The target is an HU family DNA-binding protein from Chloroflexota, and the sequence shown may be one domain of it.

Target sequence: MNHRQTIREISKRLPRLKRRDIAEVLEVMTELWLDELAQPGQTVTVADLGKLVVEVQNFHSGGTVQQRLQQKYGSRAPRTLKRIYVRFRPTAKFREAIQAASIEEGLAE

Starting binder: SEKERFKKRLIALGANLAMNTHLAHPDADEVEVDIYYDEDELRPPLVIIRVRRGKKVEVVAIYDDEEILKMLQ

Folding the sequences together gives this model.
Amino acid sequence: MNHRQTIREISKRLPRLKRRDIAEVLEVMTELWLDELAQPGQTVTVADLGKLVVEVQNFHSGGTVQQRLQQKYGSRAPRTLKRIYVRFRPTAKFREAIQAASIEEGLAE
Amino acid sequence: SEKERFKKRLIALGANLAMNTHLAHPDADEVEVDIYYDEDELRPPLVIIRVRRGKKVEVVAIYDDEEILKMLQ
């Protein structure tokens, strides 16, 4: 489900709203979410859709990540790394909507 | 700051990748995106995306810095 599909689906359910206005609301919503997620330890709960969690951590040396960086960059491998960990956990309602769309698309040839 | 703006761009990318990956894997319980970046050079050297289905975790994408920089365009 991409941005254009989201605008189309909202427009179907709210036909009195212009698509431009729907797009503007989604843009403002995205800006608000990014401002919140940029704060340490903050989360964004998208009503009935899911939860975004963002953590920023110092990179711990070792493991396969370090090996891949050493292979690619050699002596230029970064000395100071950060890890941004983004987790999205959808609601059951969101998952049901996605699964229903996938089944319908498979049948609607 | 420049560091904070770059961090916000990477967070936005991570959120987009997490949601887009979930659309491609509708049966997944959760999507996890790891972004490793150089704070001093403002470069993302590596991204790893995992999907969780119950107790199983699968790596579904690994992007290098060239691919990530194109995504940030």

Every structure, contact and ranking below is a computed judgement of how the two proteins might fit together, and none of it has been measured in a laboratory.

Take the starting binder as the first incumbent, the design each new variant must beat. Its Lys8 sits on helix 1 and its Asp38 near the end of strand 1. What happens if both lose their charge, as Lys8Phe/Asp38Leu? The variant ranks level, so the incumbent stays. Lys8 had paired its charge with target Asp35 and rested on target Ala38, while Phe8 only grazes target Leu34. Leu38 keeps Asp38's contact with target Pro78 and adds target Leu81. Perhaps the new nonpolar contact makes up for the lost charge pair.

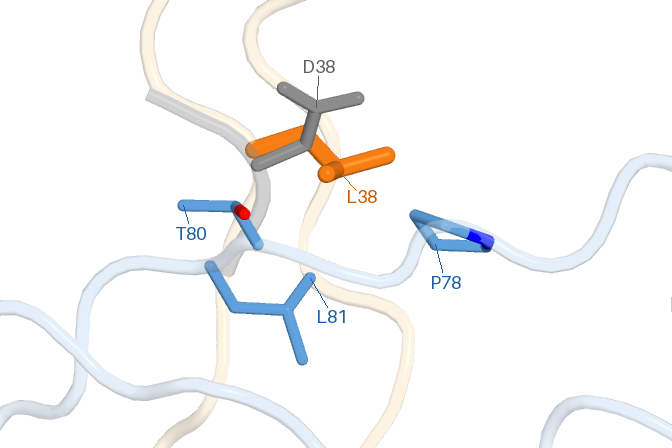
Close-up of Asp38Leu with target Pro78, Thr80 and Leu81; the old side chain is gray, the new one orange and the target's residues blue. Throughout, dashed lines are the polar contacts of just the one model drawn; the description keeps to bonds found in a majority of the models.

Now try helix 1 and strand 2 together. Does Ala12Glu/Leu46Val, which puts a longer, charged side chain on the helix and a slightly smaller nonpolar one on the strand, move the ranking? It does not: the variant ranks level and is set aside. Glu12 touches target Leu34, just as Ala12 did. Val46 trades Leu46's contact with target Val65 for one with target Arg68. Binder Pro26 also gains contacts with target Gln99, and the gains and losses may simply balance.

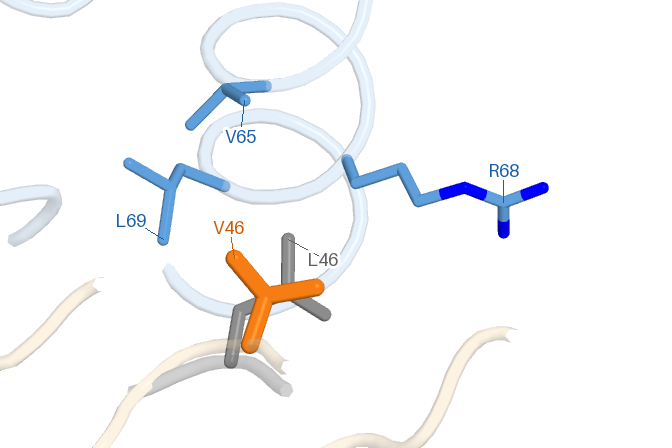
Close-up of Leu46Val beside target Val65, Arg68 and Leu69.

What if the middle of strand 1 takes a bulky aromatic while two charges disappear nearby, in Val33Tyr/Asp38Asn/Arg43Leu? This variant ranks far lower, and the incumbent stays. In the incumbent, Val33 pairs backbone to backbone with target Val86, Asp38 rests on target Pro78, and Arg43, on strand 2, just reaches target Tyr73. For the variant, the prediction settles on no reliable placement of the binder, so there are no new contacts to read. With three changes made at once, the blame can't be assigned to any one of them.

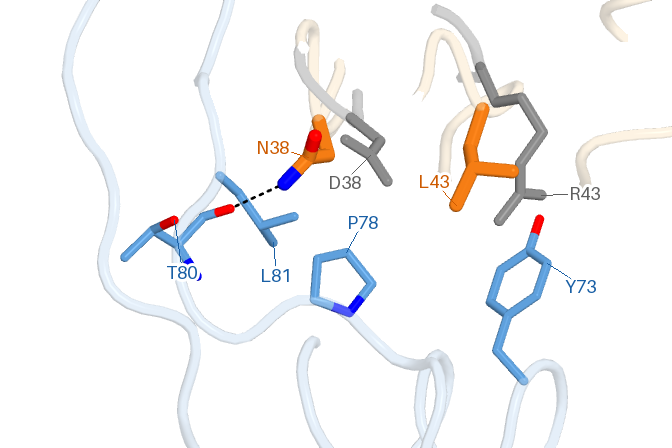
Close-up of Asp38Asn and Arg43Leu near target Tyr73, Pro78, Thr80 and Leu81.

Can one positive side chain stand in for another? Lys7Arg tests this on helix 1, where Lys7 lightly touches target Ala38, Val56 and Ile84. The variant ranks level and isn't carried forward. Arg7 makes a firmer contact with target Val56, and binder Ile11 picks up target Leu34, but binder Lys8 lets go of target Ala38. Since the charge is unchanged, a small effect is unsurprising.

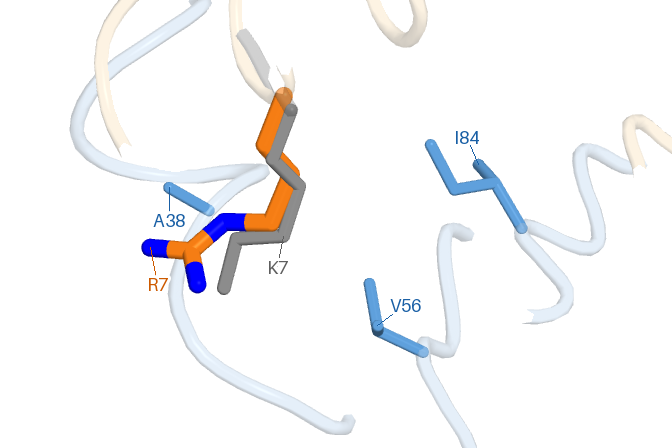
Close-up of Lys7Arg with target Ala38, Val56 and Ile84.

Further along helix 1, His22 lies against target Phe88 and Pro90. Would a fully nonpolar ring do better or worse there, as His22Phe? The variant ranks higher and becomes the new incumbent. Phe22 keeps both of those contacts and adds target Phe94 and Arg95. Binder Met19 also reaches target Phe94, and the backbone of binder Ala28 now hydrogen-bonds to target Arg95, although Lys8 loses target Ala38 and Asp38 loses target Pro78. As this is the only change, the gain belongs to it, probably because a greasy aromatic ring suits a largely nonpolar, aromatic patch.

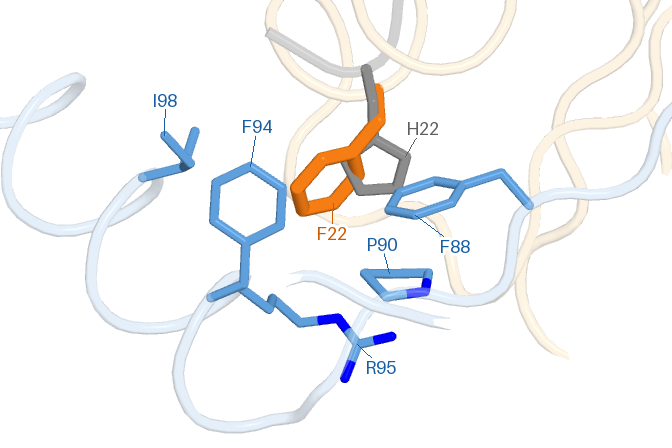
Close-up of His22Phe among target Phe88, Pro90, Phe94, Arg95 and Ile98.

With Phe22 in place, consider Tyr37 at the far end of strand 1 and Ile68 on helix 2, which has no steady contact with the target. Does Tyr37Met/Ile68Val matter? It ranks level, so the incumbent holds. Met37 keeps the backbone pairing with target Lys82 but gives up Tyr37's side-chain contacts with target Lys82 and Ile84. Val68 remains away from the target. The surviving backbone pairing may be why so little shifts.

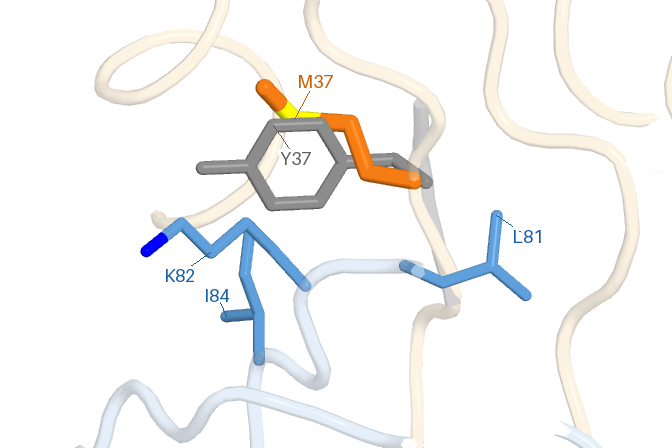
Close-up of Tyr37Met with target Leu81, Lys82 and Ile84.

Suppose Lys7Arg returns on this newer incumbent, joined by changes at two places without steady target contact, a loop and strand 2: Lys7Arg/His25Tyr/Ile49Val. Does the company help? The trio ranks level and is dropped. Arg7 rests on target Val56 exactly as Lys7 did, and neither Tyr25 nor Val49 finds the target. Elsewhere, binder Asp29 loses its salt bridge with target Arg95, while the backbone of binder Pro26 gains a hydrogen bond to that same residue, a plausible trade.

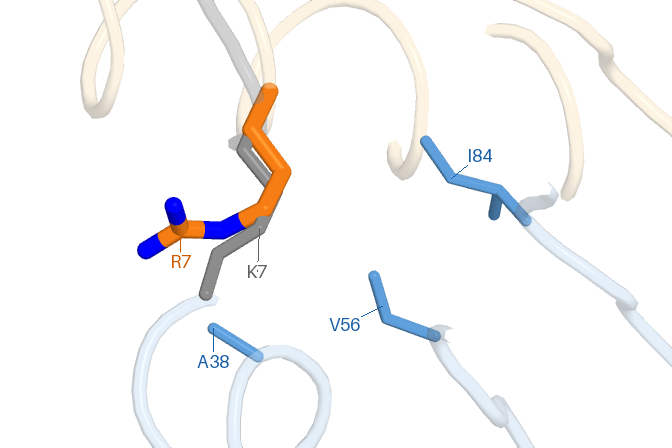
Close-up of Lys7Arg in the three-change variant, with target Ala38, Val56 and Ile84.

Ala12 now only brushes target Leu34. Could a long, positively charged side chain use the space better, as Ala12Lys? The variant ranks level, and Ala12 stays. Lys12 does make a fuller contact with target Leu34, and binder Asp65 gains target Tyr73. Against that, binder Ala15 loses target Leu52 and binder Leu23 loses target Phe94. Glu12 gave the same verdict earlier, so neither sign of charge appears to matter much here.

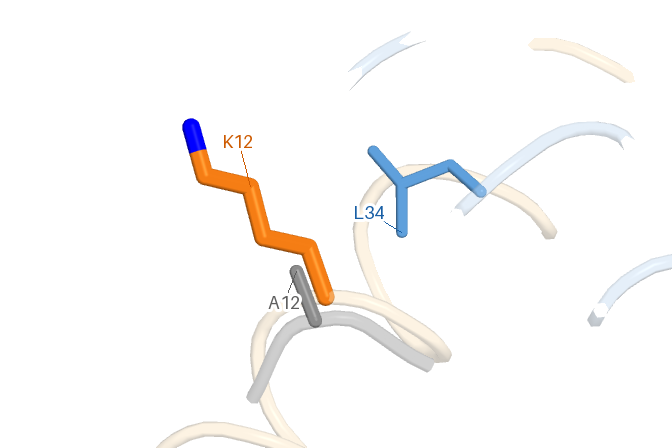
Close-up of Ala12Lys beside target Leu34.

Return to the middle of strand 1, this time with a long, charged side chain at position 33 and a small one in the nearby loop: Asp27Ala/Val33Lys. How does the ranking respond? The variant ranks far lower, and the incumbent remains. Yet Lys33 keeps the backbone pairing with target Val86, and Ala27 still skims target Gln99, now with target Arg95. The one listed loss is binder Asp29's salt bridge with target Arg95, which also vanished in the level-ranking trio with Lys7Arg. The contacts therefore don't account for so large a fall. One possibility is that position 33 has little room for a side chain larger than Val, since Tyr33 also appeared in a variant that fell far.

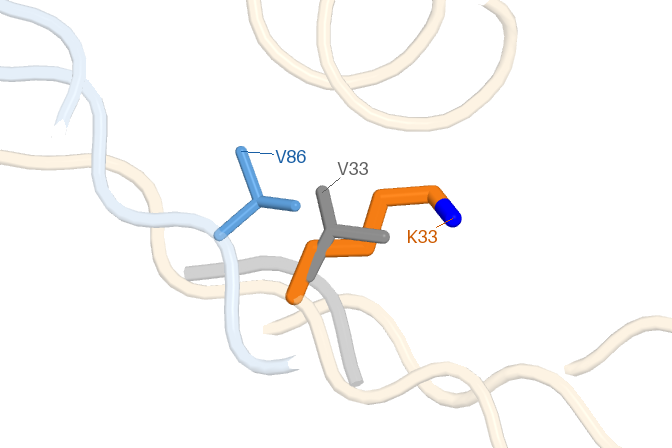
Close-up of Val33Lys beside target Val86.

What does trimming a nonpolar side chain and neutralizing an acid do, in Ile11Val on helix 1 with Glu30Gln on strand 1? The pair ranks level, and neither change is kept. Val11 holds on to target Leu37, Val54 and Ile84 but loses Leu34 and Ala38. Glu30 had salt bridges with target Arg87 and Arg89; Gln30 still lies against Arg87 and hydrogen-bonds to Arg89. Much of each contact survives, which may be why the ranking barely stirs.

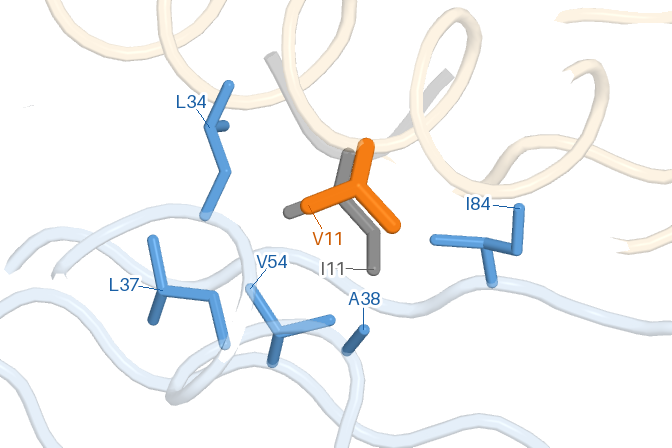
Close-up of Ile11Val with target Leu34, Leu37, Ala38, Val54 and Ile84.

If Lys7 mostly rests on a nonpolar residue, does it need its charge at all? Lys7Met asks exactly that. The variant ranks level, so Lys7 stays. Met7 touches target Val56 just as Lys7 did, and no other contact changes. The charge seems to count for little here, perhaps because the uncharged length of Lys already does the touching.

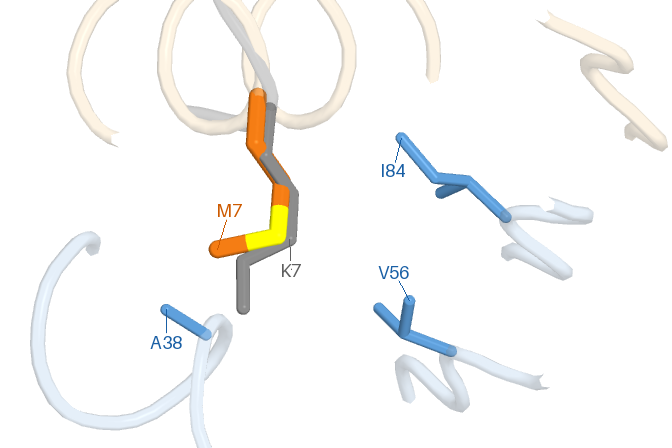
Close-up of Lys7Met with target Ala38, Val56 and Ile84.

On helix 2, Asp65 forms a salt bridge with target Lys72 and a hydrogen bond to target Tyr73. Is the same acid one carbon longer any different, as Asp65Glu? It ranks level, and the incumbent stays. Glu65 loses the salt bridge but rests on target Tyr73, to which its backbone hydrogen-bonds. Around it, Asp38 regains target Pro78, the backbone of Pro45 bonds to target Tyr73, and Leu46 swaps target Val65 for Leu69, while Leu23 loses target Phe94. The new contacts may offset the missing charge pair.

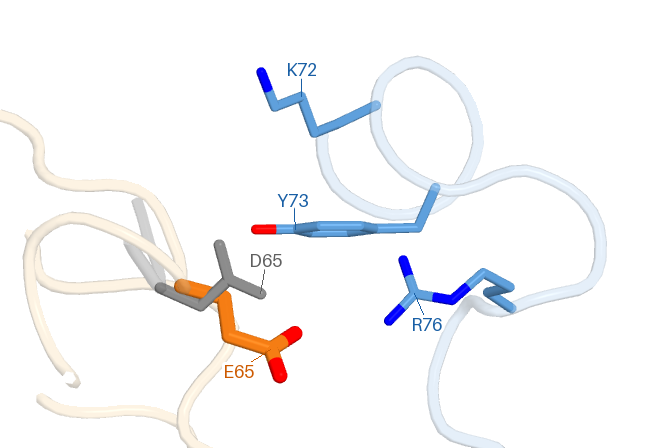
Close-up of Asp65Glu with target Lys72, Tyr73 and Arg76.

How about enlarging one side chain in the loop before strand 1 and another on the strand itself, as Ala28Leu/Glu32Tyr? The variant ranks far lower, and the incumbent is untouched. Beforehand, the backbone of Ala28 hydrogen-bonds to target Arg95, and Glu32 lies against target Tyr85. Afterwards the binder has no dependable predicted position, so the contacts can't say which change does the harm, or why.

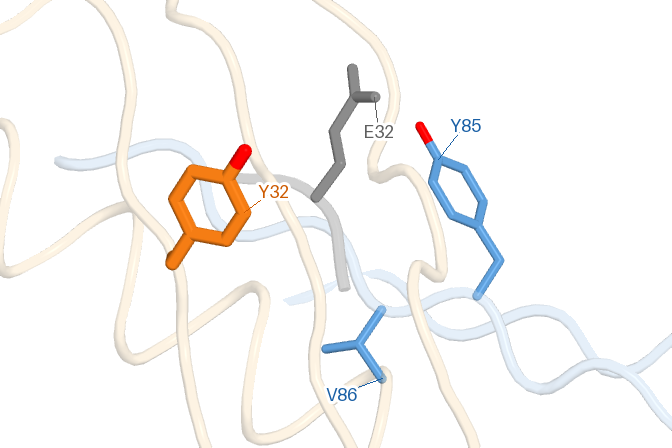
Close-up of Glu32Tyr, laid onto the earlier design's pose, with target Tyr85 and Val86.

Could three larger rings spread over a loop and two strands work together? Try Asp27Tyr/Val31His/Leu46Phe. The trio ranks level and goes no further. Tyr27 gains the most: its side chain hydrogen-bonds to the backbone of target Gln99 and touches target Gln99, Ile103 and Ala108. Phe46 adds target Arg68 and Leu69 to Val65. But His31 loses Val31's backbone pairing with target Phe88, Asp29 loses its salt bridge with target Arg95, and both Met19 and Leu23 lose target Phe94. New contacts and lost ones may cancel out.

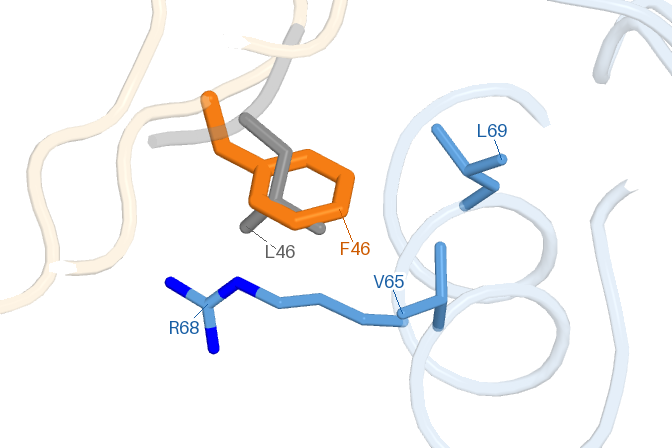
Close-up of Leu46Phe with target Val65, Arg68 and Leu69.

What if position 7 turns from positive to negative while position 37 becomes polar, as Lys7Glu/Tyr37Gln? The variant ranks level, leaving the incumbent in place. Glu7 gives up target Val56 for a salt bridge with target Lys82, opposite charges meeting. Gln37 keeps the backbone pairing with target Lys82 but loses the side-chain contacts there and with target Ile84, which Ile11 also loses. The new charge pair may pay for the missing nonpolar contact.

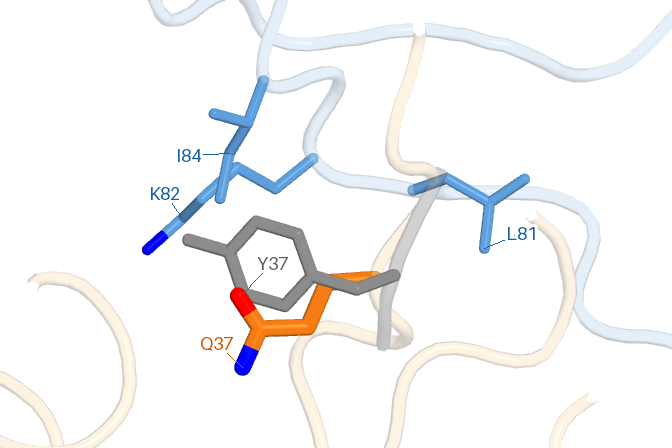
Close-up of Tyr37Gln with target Leu81, Lys82 and Ile84.

Now Asp65Glu comes back with two nonpolar changes, one on helix 1 and one on strand 2: Ala15Val/Pro45Leu/Asp65Glu. Where does the trio land? It ranks higher, and all three changes are carried into the new incumbent. Val15 stays against target Leu52. Leu45 keeps Pro45's contacts with target Leu69 and Tyr73 and adds target Pro78, which Asp38 touches again too. Glu65 keeps a hydrogen bond to target Tyr73 without the salt bridge to Lys72, and Leu23 loses target Phe94. Asp65Glu ranked level alone, so the larger nonpolar side chains probably help, though nothing here separates Val15 from Leu45.

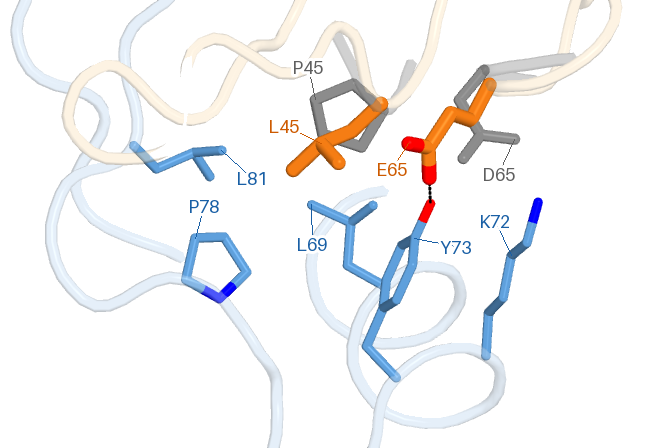
Close-up of Pro45Leu and Asp65Glu with target Leu69, Lys72, Tyr73, Pro78 and Leu81.

Finally, make positions 7 and 37 both nonpolar and flexible or branched rather than charged or aromatic: Lys7Ile/Tyr37Met. Which way does it go? The pair ranks higher and replaces the incumbent. Curiously, the listed contacts shrink: Ile7 only lightly meets target Val56 and Ile84, Met37 keeps its backbone pairing and side-chain contact with target Lys82 but loses Ile84, and Ile11 loses Ile84 as well. The contacts don't explain the gain. Tyr37Met ranked level beside Ile68Val, and Ile7 is never tried alone, so the credit stays shared.

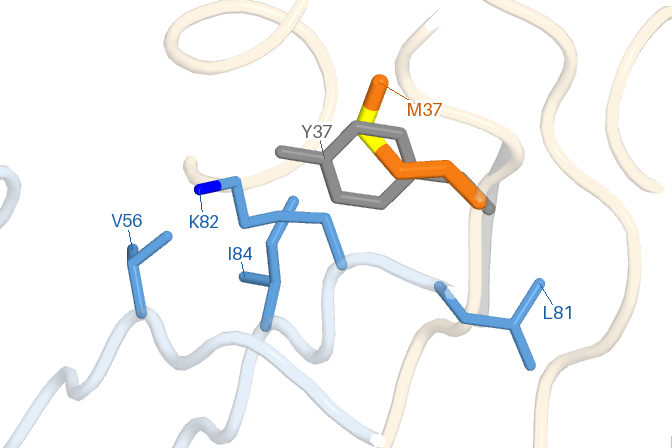
Close-up of Tyr37Met with target Val56, Leu81, Lys82 and Ile84.

That last variant is the overall best. It ranks far higher than the starting binder, with a confidently predicted interface, and it carries Lys7Ile, Ala15Val, His22Phe, Tyr37Met, Pro45Leu and Asp65Glu.

Final binder: SEKERFIKRLIALGVNLAMNTFLAHPDADEVEVDIYMDEDELRPLLVIIRVRRGKKVEVVAIYDEEEILKMLQ

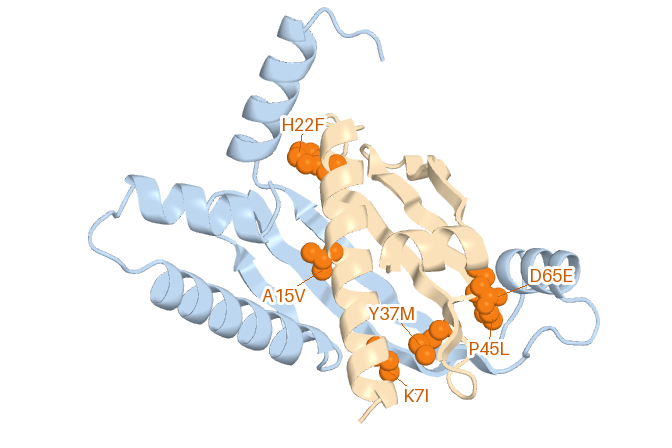
The whole final complex, with the target pale blue, the binder pale orange and the side chains that differ from the start shown as orange spheres.

What, then, does this target want from a binder? The predictions favor a nonpolar face on helix 1, where Leu10, Ile11, Val15, Met19, Phe22 and Leu23 meet target residues such as Leu37, Leu52, Ile84, Phe88, Phe94 and Ile98. The clearest lesson is at position 22, where Phe outranks His on its own. Leu at position 45, against target Leu69, Tyr73 and Pro78, and Val at position 15 are also favored, but only as part of a group.

Strand 1 needs its backbone free to pair with the target: Val31, Val33, Ile35 and Met37 line up with target Phe88, Val86, Ile84 and Lys82. Keep Val at position 33, since both variants with a larger side chain there rank far lower, though other changes came along. Be wary too of combining Leu28 with Tyr32. Around the strand, acids suit a target rich in positive charge: Asp29 meets Arg95, Glu30 meets Arg87 and Arg89, Asp34 meets Arg83, and Glu39 meets Lys82. Not every such pair is indispensable, as Gln30 and the loss of Asp29's bridge both appear in level-ranking variants.

Other positions are forgiving. Position 12 accepts Glu or Lys, position 46 accepts Val or Phe, and position 65 accepts Glu, all without a clear shift in rank. Position 7 tolerates Arg, Met or Glu, with Ile favored only alongside Met37. The broader caution is that a longer list of contacts doesn't guarantee a higher rank, so test changes singly whenever the reason matters.